# Reading a minibinder interface, change by change

The target is a gamma-glutamylcyclotransferase AIG2-like domain-containing protein from Dehalococcoidales.

Target sequence: MLYFAYGQTLSRKQMKEICPDAAPKQSAALANYKLVFLGYSRKWHGALASIKPSRGDRAKGGLYEISESGLRKLDAHEEFPANSERIKVNVHDDDGNMLEAFTHTRRRSDDEGKPSAEYLAVIQQAYHEWGLI

Starting minibinder sequence: QPSREELAAELRRLIREARELGMSGEDYVYLLFLKLIIGSIPVDEVERRVEELRRIVEEARRR

Predicted complex (target, then binder):
Amino acid sequence: MLYFAYGQTLSRKQMKEICPDAAPKQSAALANYKLVFLGYSRKWHGALASIKPSRGDRAKGGLYEISESGLRKLDAHEEFPANSERIKVNVHDDDGNMLEAFTHTRRRSDDEGKPSAEYLAVIQQAYHEWGLI
Amino acid sequence: QPSREELAAELRRLIREARELGMSGEDYVYLLFLKLIIGSIPVDEVERRVEELRRIVEEARRR
Repeated sequence: MLYFAYGQTLSRKQMKEICPDAAPKQSAALANYKLVFLGYSRKWHGALASIKPSRGDRAKGGLYEISESGLRKLDAHEEFPANSERIKVNVHDDDGNMLEAFTHTRRRSDDEGKPSAEYLAVIQQAYHEWGLI
Repeated sequence: QPSREELAAELRRLIREARELGMSGEDYVYLLFLKLIIGSIPVDEVERRVEELRRIVEEARRR
């Protein structure tokens, strides 16, 4: 099954720690969604990456191939269902192919916040690794 | 207080100048990343980061 990563799990190093059998595939984008930062993480000392519906916007990310056991590890990492949502989304790769993938979001009720510099640095490096910048 | 649109315009100008100067590596990646997430973080955080990057590009120009 496919998993769409756009935040911490987009980092191949971080994903390896969380879901060791995840295999990176191609970059992709989720139409009509926008990257936001919500809530607060004691680990990162700031808000966590999420996505929300936003007409005309696009959330950039990458696809991993994962197992059902891998999805359970990602559920635990994302604190699903207590503190996150798991959804299915249709993403498009650079060739325009539409692919169905799982992803997680923070709870819609979480407040917007500031991500830490350390957290943003992880995502920035991940964007570079995936050719998103 | 600059608007997000004004900060975006400045960031595009800084990226152009950085390219003309032949900047590469971490600072250039930071410019490109900020452009992509400018709509996703609070405007006061954007302003702080654009100011930091302006100083970096200005230092590169003087070399």

No experiment stands behind the structures or binding outcomes described here; all are computed predictions.

## Helix 2 and its neighbors

What happens with G39W, near the end of the binder's second helix? The variant ranks far lower than the starting design, which remains the parent, the best design so far and the base for the next step. The binder's Gly39 makes a backbone hydrogen bond to the target's Lys34, whereas the tryptophan variant cannot be placed on the target with confidence. Glycine allows backbone shapes that other residues adopt poorly, so the change may distort the geometry behind that bond.

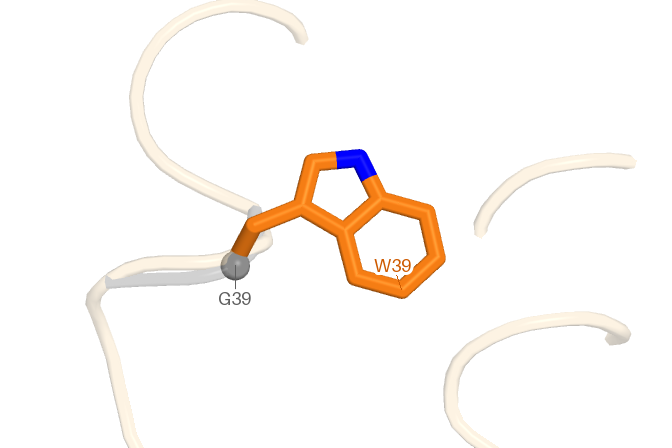
G39W is laid onto the parent's pose, with the old side chain gray and the new one orange; target residues, blue in these close-ups, are too distant to be drawn here. The close-ups each come from a single predicted structure, whose polar contacts are dashed; the description keeps to bonds found in a majority of the models.

How do Y30R in helix 2 and R49M in helix 3 fare together? The pair is predicted to bind much more tightly, and both changes enter the parent. The binder's Tyr30 only grazes the target's Gln124, while Arg30 rests against it. Likewise, the binder's Arg49 has marginal contact with the target's Ala117 and Leu120, while Met49 settles onto Leu120. A flexible, nonpolar methionine plausibly suits a leucine better than a charged arginine does, but this step cannot divide the credit between the changes.

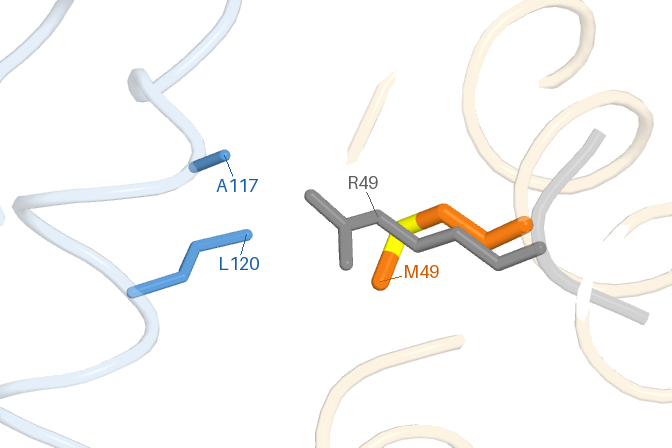
R49M is shown with the target's Ala117 and Leu120.

What about I37Y in helix 2, combined with P42S in the following loop? The calculation strongly disfavors them, and neither is kept. In the parent, Ile37 lies against the target's Leu120, and Pro42 against the target's Gly113 and Lys114. The variant has no reliable bound arrangement. Tyrosine may be too bulky, or serine may loosen a loop that proline holds in shape, and either could account for the result.

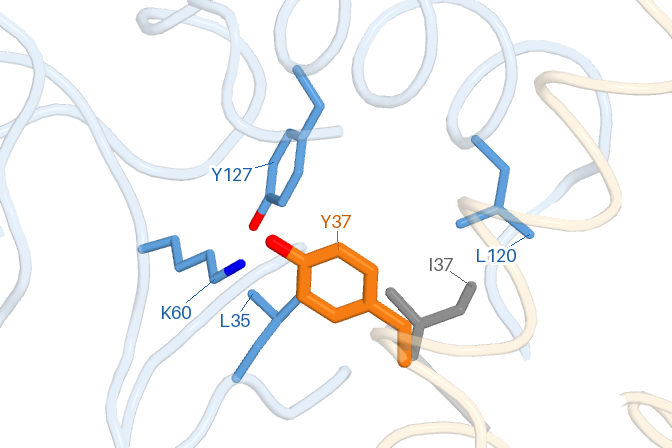
I37Y is overlaid on the parent's pose among the target's Leu35, Lys60, Leu120 and Tyr127.

What follows from shortening two helix 2 side chains with E26D and F33V? Predicted binding is far worse, so the parent stands. Its Glu26 merely brushes the target's Gln124, but its Phe33 nestles among Leu120, Ile123, Gln124 and Tyr127 on a target helix. After the changes, the binder's placement is uncertain. Losing the ring is the likelier cause, since valine cannot cover the same surface, although the two changes are not tested separately.

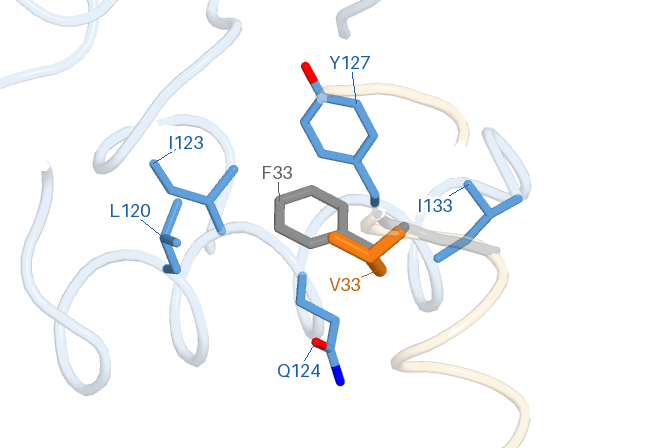
F33V is laid onto the parent's pose beside the target's Leu120, Ile123, Gln124, Tyr127 and Ile133.

## Helix 3 opposite the target's Lys114

Does E45Q, which swaps an acid for an amide in helix 3, make a difference? It ranks far lower and is set aside. The binder's Glu45 has only a glancing contact with the target's Lys114, yet no dependable complex emerges with Gln45. So slight a contact does not explain so large a drop. Because glutamine keeps roughly the same shape, the missing negative charge is a reasonable suspect: attraction to a lysine does not require close packing.

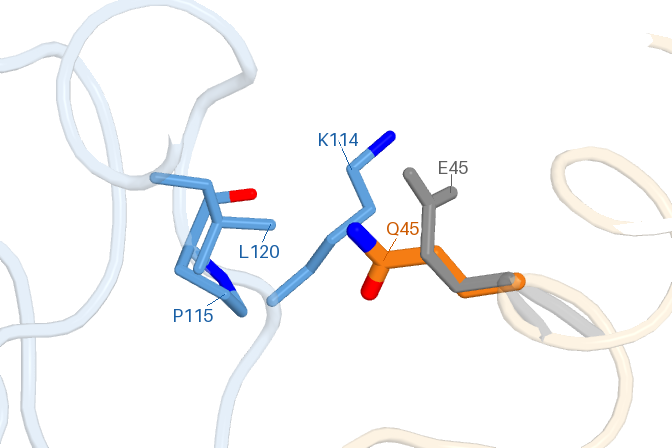
E45Q is superimposed on the parent's pose near the target's Lys114, Pro115 and Leu120.

And if the charge is reversed with E45K? This variant is also predicted to bind much more weakly, and the binder keeps Glu45. The light touch on the target's Lys114 again gives way to an unresolved binding mode. Two lysines could repel each other, but neutral glutamine also fares badly, so loss of the acid is the simpler inference covering both steps.

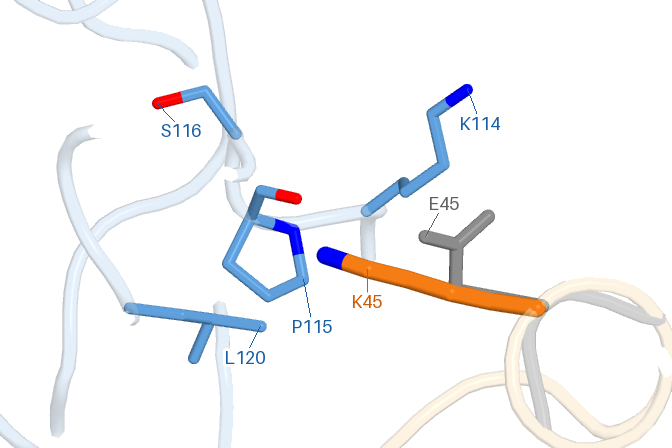
E45K is laid onto the parent's pose with the target's Lys114, Pro115, Ser116 and Leu120.

## Around the target's Leu120 and Tyr127

How does helix 2 respond to I37H? The change is predicted to impair binding and is not carried forward. Where the binder's Ile37 leans on the target's Leu120, His37 meets the target's Leu35 and Tyr127 and forms a hydrogen bond to the latter.

Other contacts shift as well. The binder's Val29 and Leu32 pick up the target's Ile133, but Val29 leaves the target's Gln124, and the binder's Phe33 and Leu36 lose the target's Leu120 and Tyr127, respectively. The new hydrogen bond apparently does not repay the disturbed packing, which shows why a change should be judged across the whole interface.

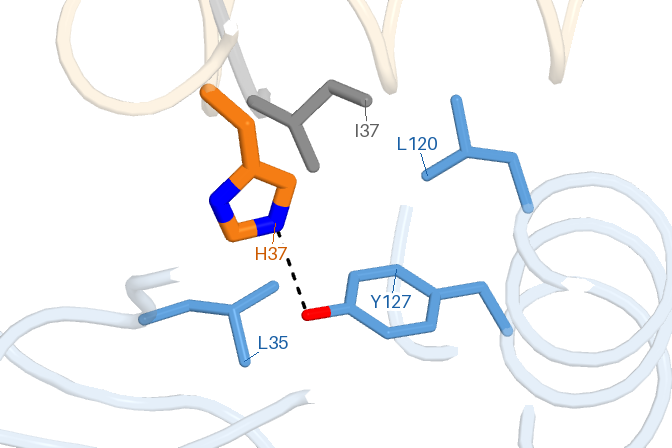
I37H appears with the target's Leu35, Leu120 and Tyr127.

What does L36F do at the neighboring position? It is heavily disfavored by the calculation, leaving the parent as it is. The binder's Leu36 sits against the target's Tyr127 and Ile133, while the Phe36 variant finds no convincing fit. Both side chains are hydrophobic, so the trouble probably lies in the size and rigidity of the ring.

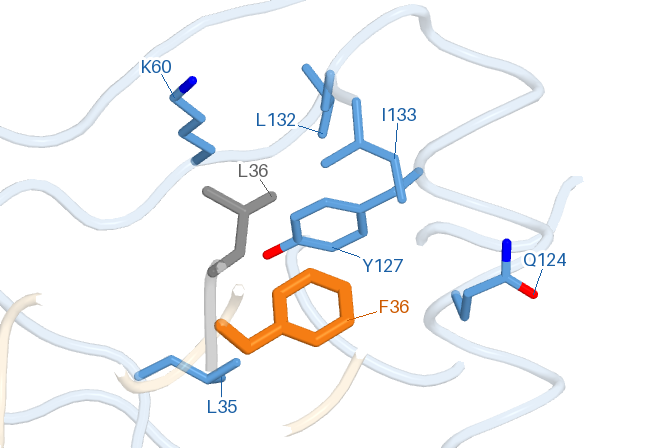
L36F is shown among the target's Leu35, Lys60, Gln124, Tyr127, Leu132 and Ile133.

Where does M49V, in helix 3, rank? It comes out far lower, and Met49 stays. Methionine reaches the target's Leu120, whereas the shorter valine makes no lasting contact with the target. Elsewhere, the binder's Leu32 gains the target's Ile133 as the binder's Leu36 loses it, and the binder's Glu45 forms a salt bridge with the target's Lys114. These gains do not rescue the variant. Reach seems to matter at position 49, though valine's weaker preference for helices may also contribute.

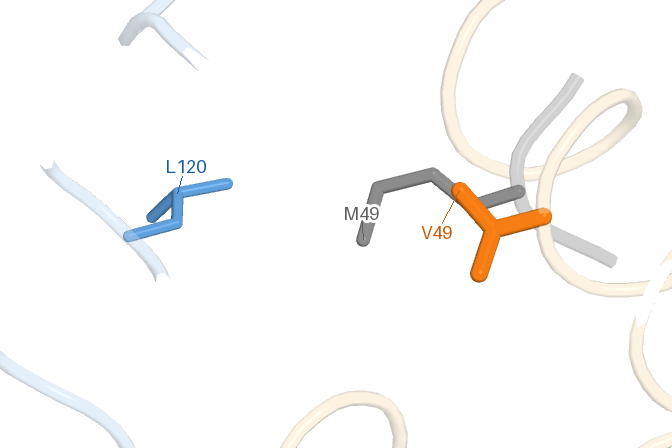
M49V is shown next to the target's Leu120.

## Along the target loop at Pro115

What comes of pairing E45R with R48M in helix 3? Binding is predicted to be much weaker, and both changes are dropped. The parent's Glu45 skims the target's Lys114 and its Arg48 has no consistent partner on the target; the variant yields no trustworthy complex. An effect of Met48 cannot be excluded, but the outcome agrees with the glutamine and lysine variants, which also remove the negative charge at position 45.

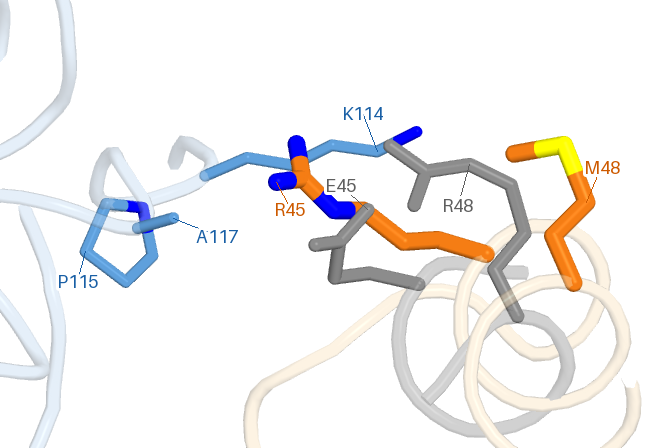
E45R and R48M are shown with the target's Lys114, Pro115 and Ala117.

How does I41W fare in the loop between helices 2 and 3? The calculation strongly disfavors it, so the binder retains Ile41. That isoleucine fits against the target's Phe37 and Pro115, and with tryptophan the model no longer settles on a bound position. The space probably accommodates a compact, branched side chain more easily than a broad double ring.

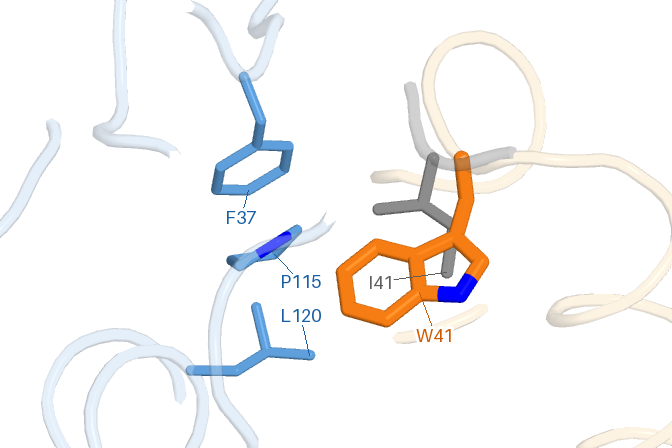
I41W appears beside the target's Phe37, Pro115 and Leu120.

## Near the target's C-terminus

What is the effect of V29R in helix 2? It is predicted to improve binding, and Arg29 joins the parent. The binder's Val29 touches the target's Gln124 and His128, while Arg29 keeps His128 and trades Gln124 for the target's Ile133. The binder's Leu32 also gains Ile133, and its Glu45 forms a salt bridge with the target's Lys114. Arginine's long side chain can pack as well as carry charge, and its own modelled contacts here are of the packing kind. The benefit may come from that reach, from the shifts elsewhere, or from both.

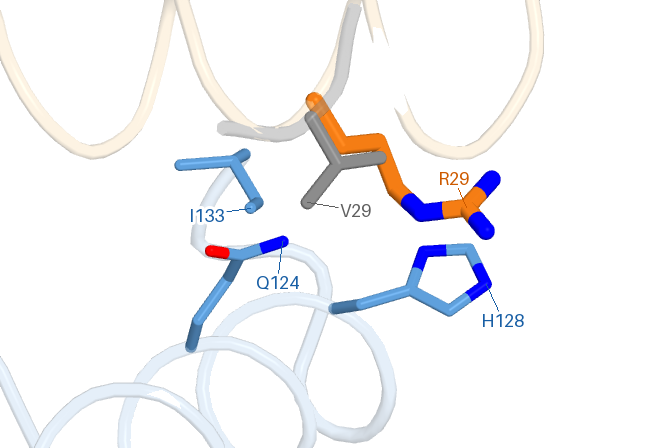
V29R is shown with the target's Gln124, His128 and Ile133.

What if L36E puts an acid farther along the same helix? This variant ranks higher and becomes the parent. Before the change, the binder's Leu36 lies against the target's Lys60, Tyr127 and Ile133. Glu36 gives up Ile133, stays against Lys60 and Tyr127, and adds a salt bridge to Lys60. Glutamate seems to preserve enough of leucine's packing while pairing with the nearby positive charge, something the bulkier phenylalanine tried earlier cannot do through a salt bridge.

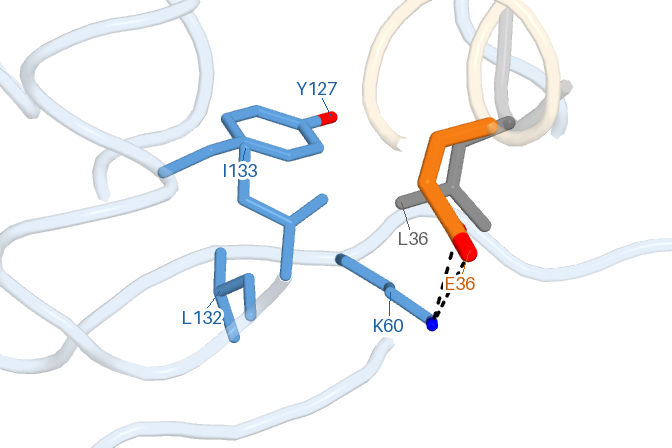
L36E is shown among the target's Lys60, Tyr127, Leu132 and Ile133.

## The binder's N-terminus and helix 2

Does Q1G, at the very start of the binder, alter the ranking? Predicted binding is about the same, and the parent keeps Gln1. Neither glutamine nor glycine holds a persistent contact with the target, which is consistent with a terminus that plays little part in the interface.

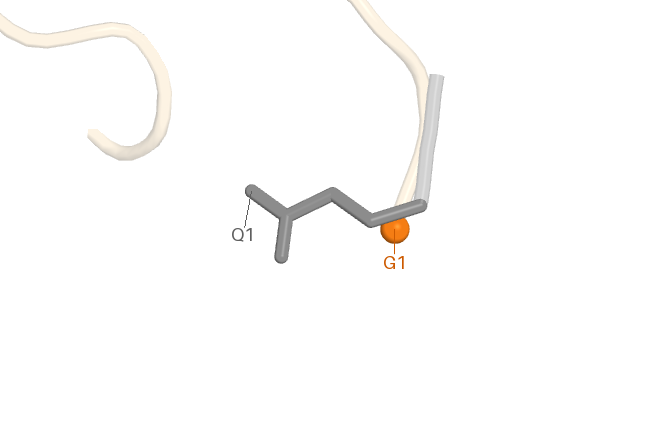
Q1G is shown with no target residue near enough to be drawn.

How do R29L and F33Y behave together in helix 2? They are predicted to impair binding severely, and neither is adopted. The parent's Arg29 rests on the target's His128 and Ile133, and its Phe33 on the target's Leu120, Ile123, Gln124 and Tyr127. The variant's position is too uncertain for its contacts to be read. Tyrosine's hydroxyl may be hard to accommodate in that largely nonpolar patch, and leucine lacks arginine's reach, but the blame cannot be assigned to either alone.

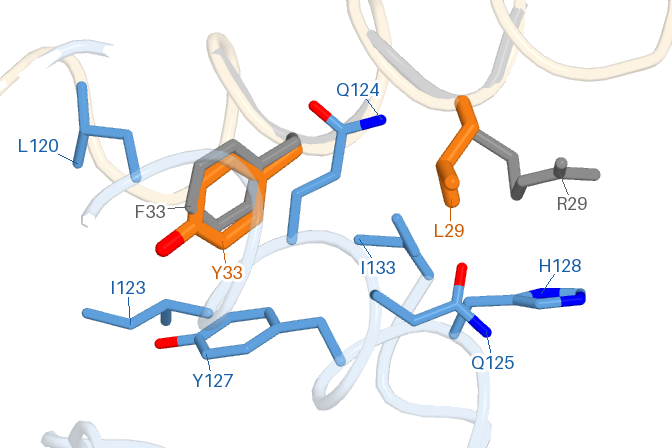
F33Y and R29L are overlaid on the parent's pose with the target's Leu120, Ile123, Gln124, Gln125, Tyr127, His128 and Ile133.

What happens when F33S accompanies S40D at the end of helix 2? The variant ranks far lower, and the parent is unchanged. The binder's Ser40 makes a hydrogen bond to the backbone of the target's Leu35 and fits against that residue and the target's Phe37. With both changes, no credible complex is predicted. Aspartate may be unable to replace serine as a hydrogen bond donor, and it brings a charge close to nonpolar groups. Meanwhile, Ser33 removes the binder's ring from the target helix, so either change could be responsible.

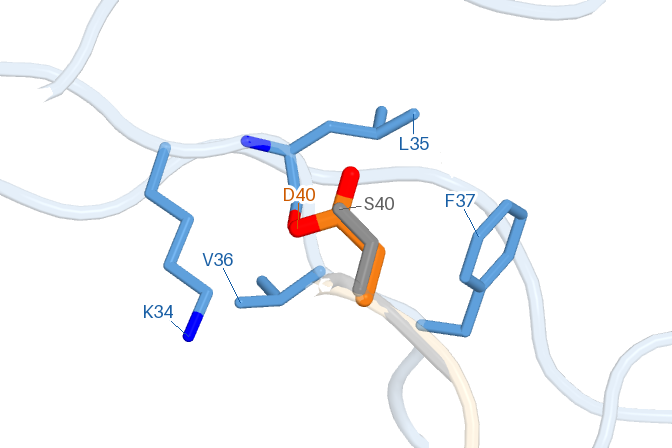
S40D is laid onto the parent's pose beside the target's Lys34, Leu35, Val36 and Phe37.

## The whole interface

The best design in the series carries V29R, Y30R, L36E and R49M. It ranks far higher than the starting design, and its interface is predicted with confidence.

Final minibinder sequence: QPSREELAAELRRLIREARELGMSGEDYRRLLFLKEIIGSIPVDEVERMVEELRRIVEEARRR

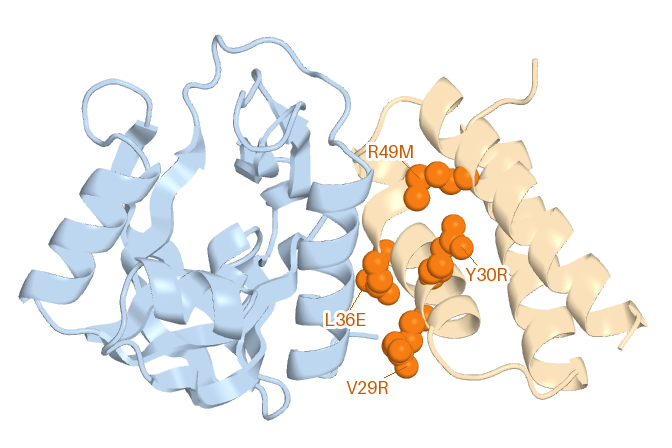
The whole final complex is shown with the target pale blue, the binder pale orange and the side chains that differ from the start as orange spheres.

The predictions favor a binder whose second helix carries most of the interface. At its center, Phe33 covers the target's Leu120, Ile123, Gln124 and Tyr127, while the binder's Ile37 and the long, nonpolar Met49 of helix 3 also meet Leu120. Around this core, long charged side chains do well: the binder's Arg29 lies on the target's His128 and Ile133, its Arg30 on the target's Gln124, and its Glu36 pairs with the target's Lys60. The binder's Glu26 adds a hydrogen bond to Gln124, and its Leu32 adds packing against Ile133.

At the end of helix 2, the favored designs keep the small Gly39 and Ser40, which form hydrogen bonds to the target strand at Lys34 and Leu35. The binder's compact Ile41 meets the target's Phe37 and Pro115. Near the target's Lys114, the binder offers Pro42 for packing, Asp44 for a salt bridge, and Glu45, whose charge appears to matter even though it is not among the final design's close contacts.

The calculation disfavors large aromatic side chains at binder positions 36, 39 and 41, histidine at 37, valine at 49 and loss of the acid at 45. Every variant that replaces Phe33, Ser40 or Pro42 also ranks far lower, though always with a second change present, so keeping those residues is the cautious reading of the predictions.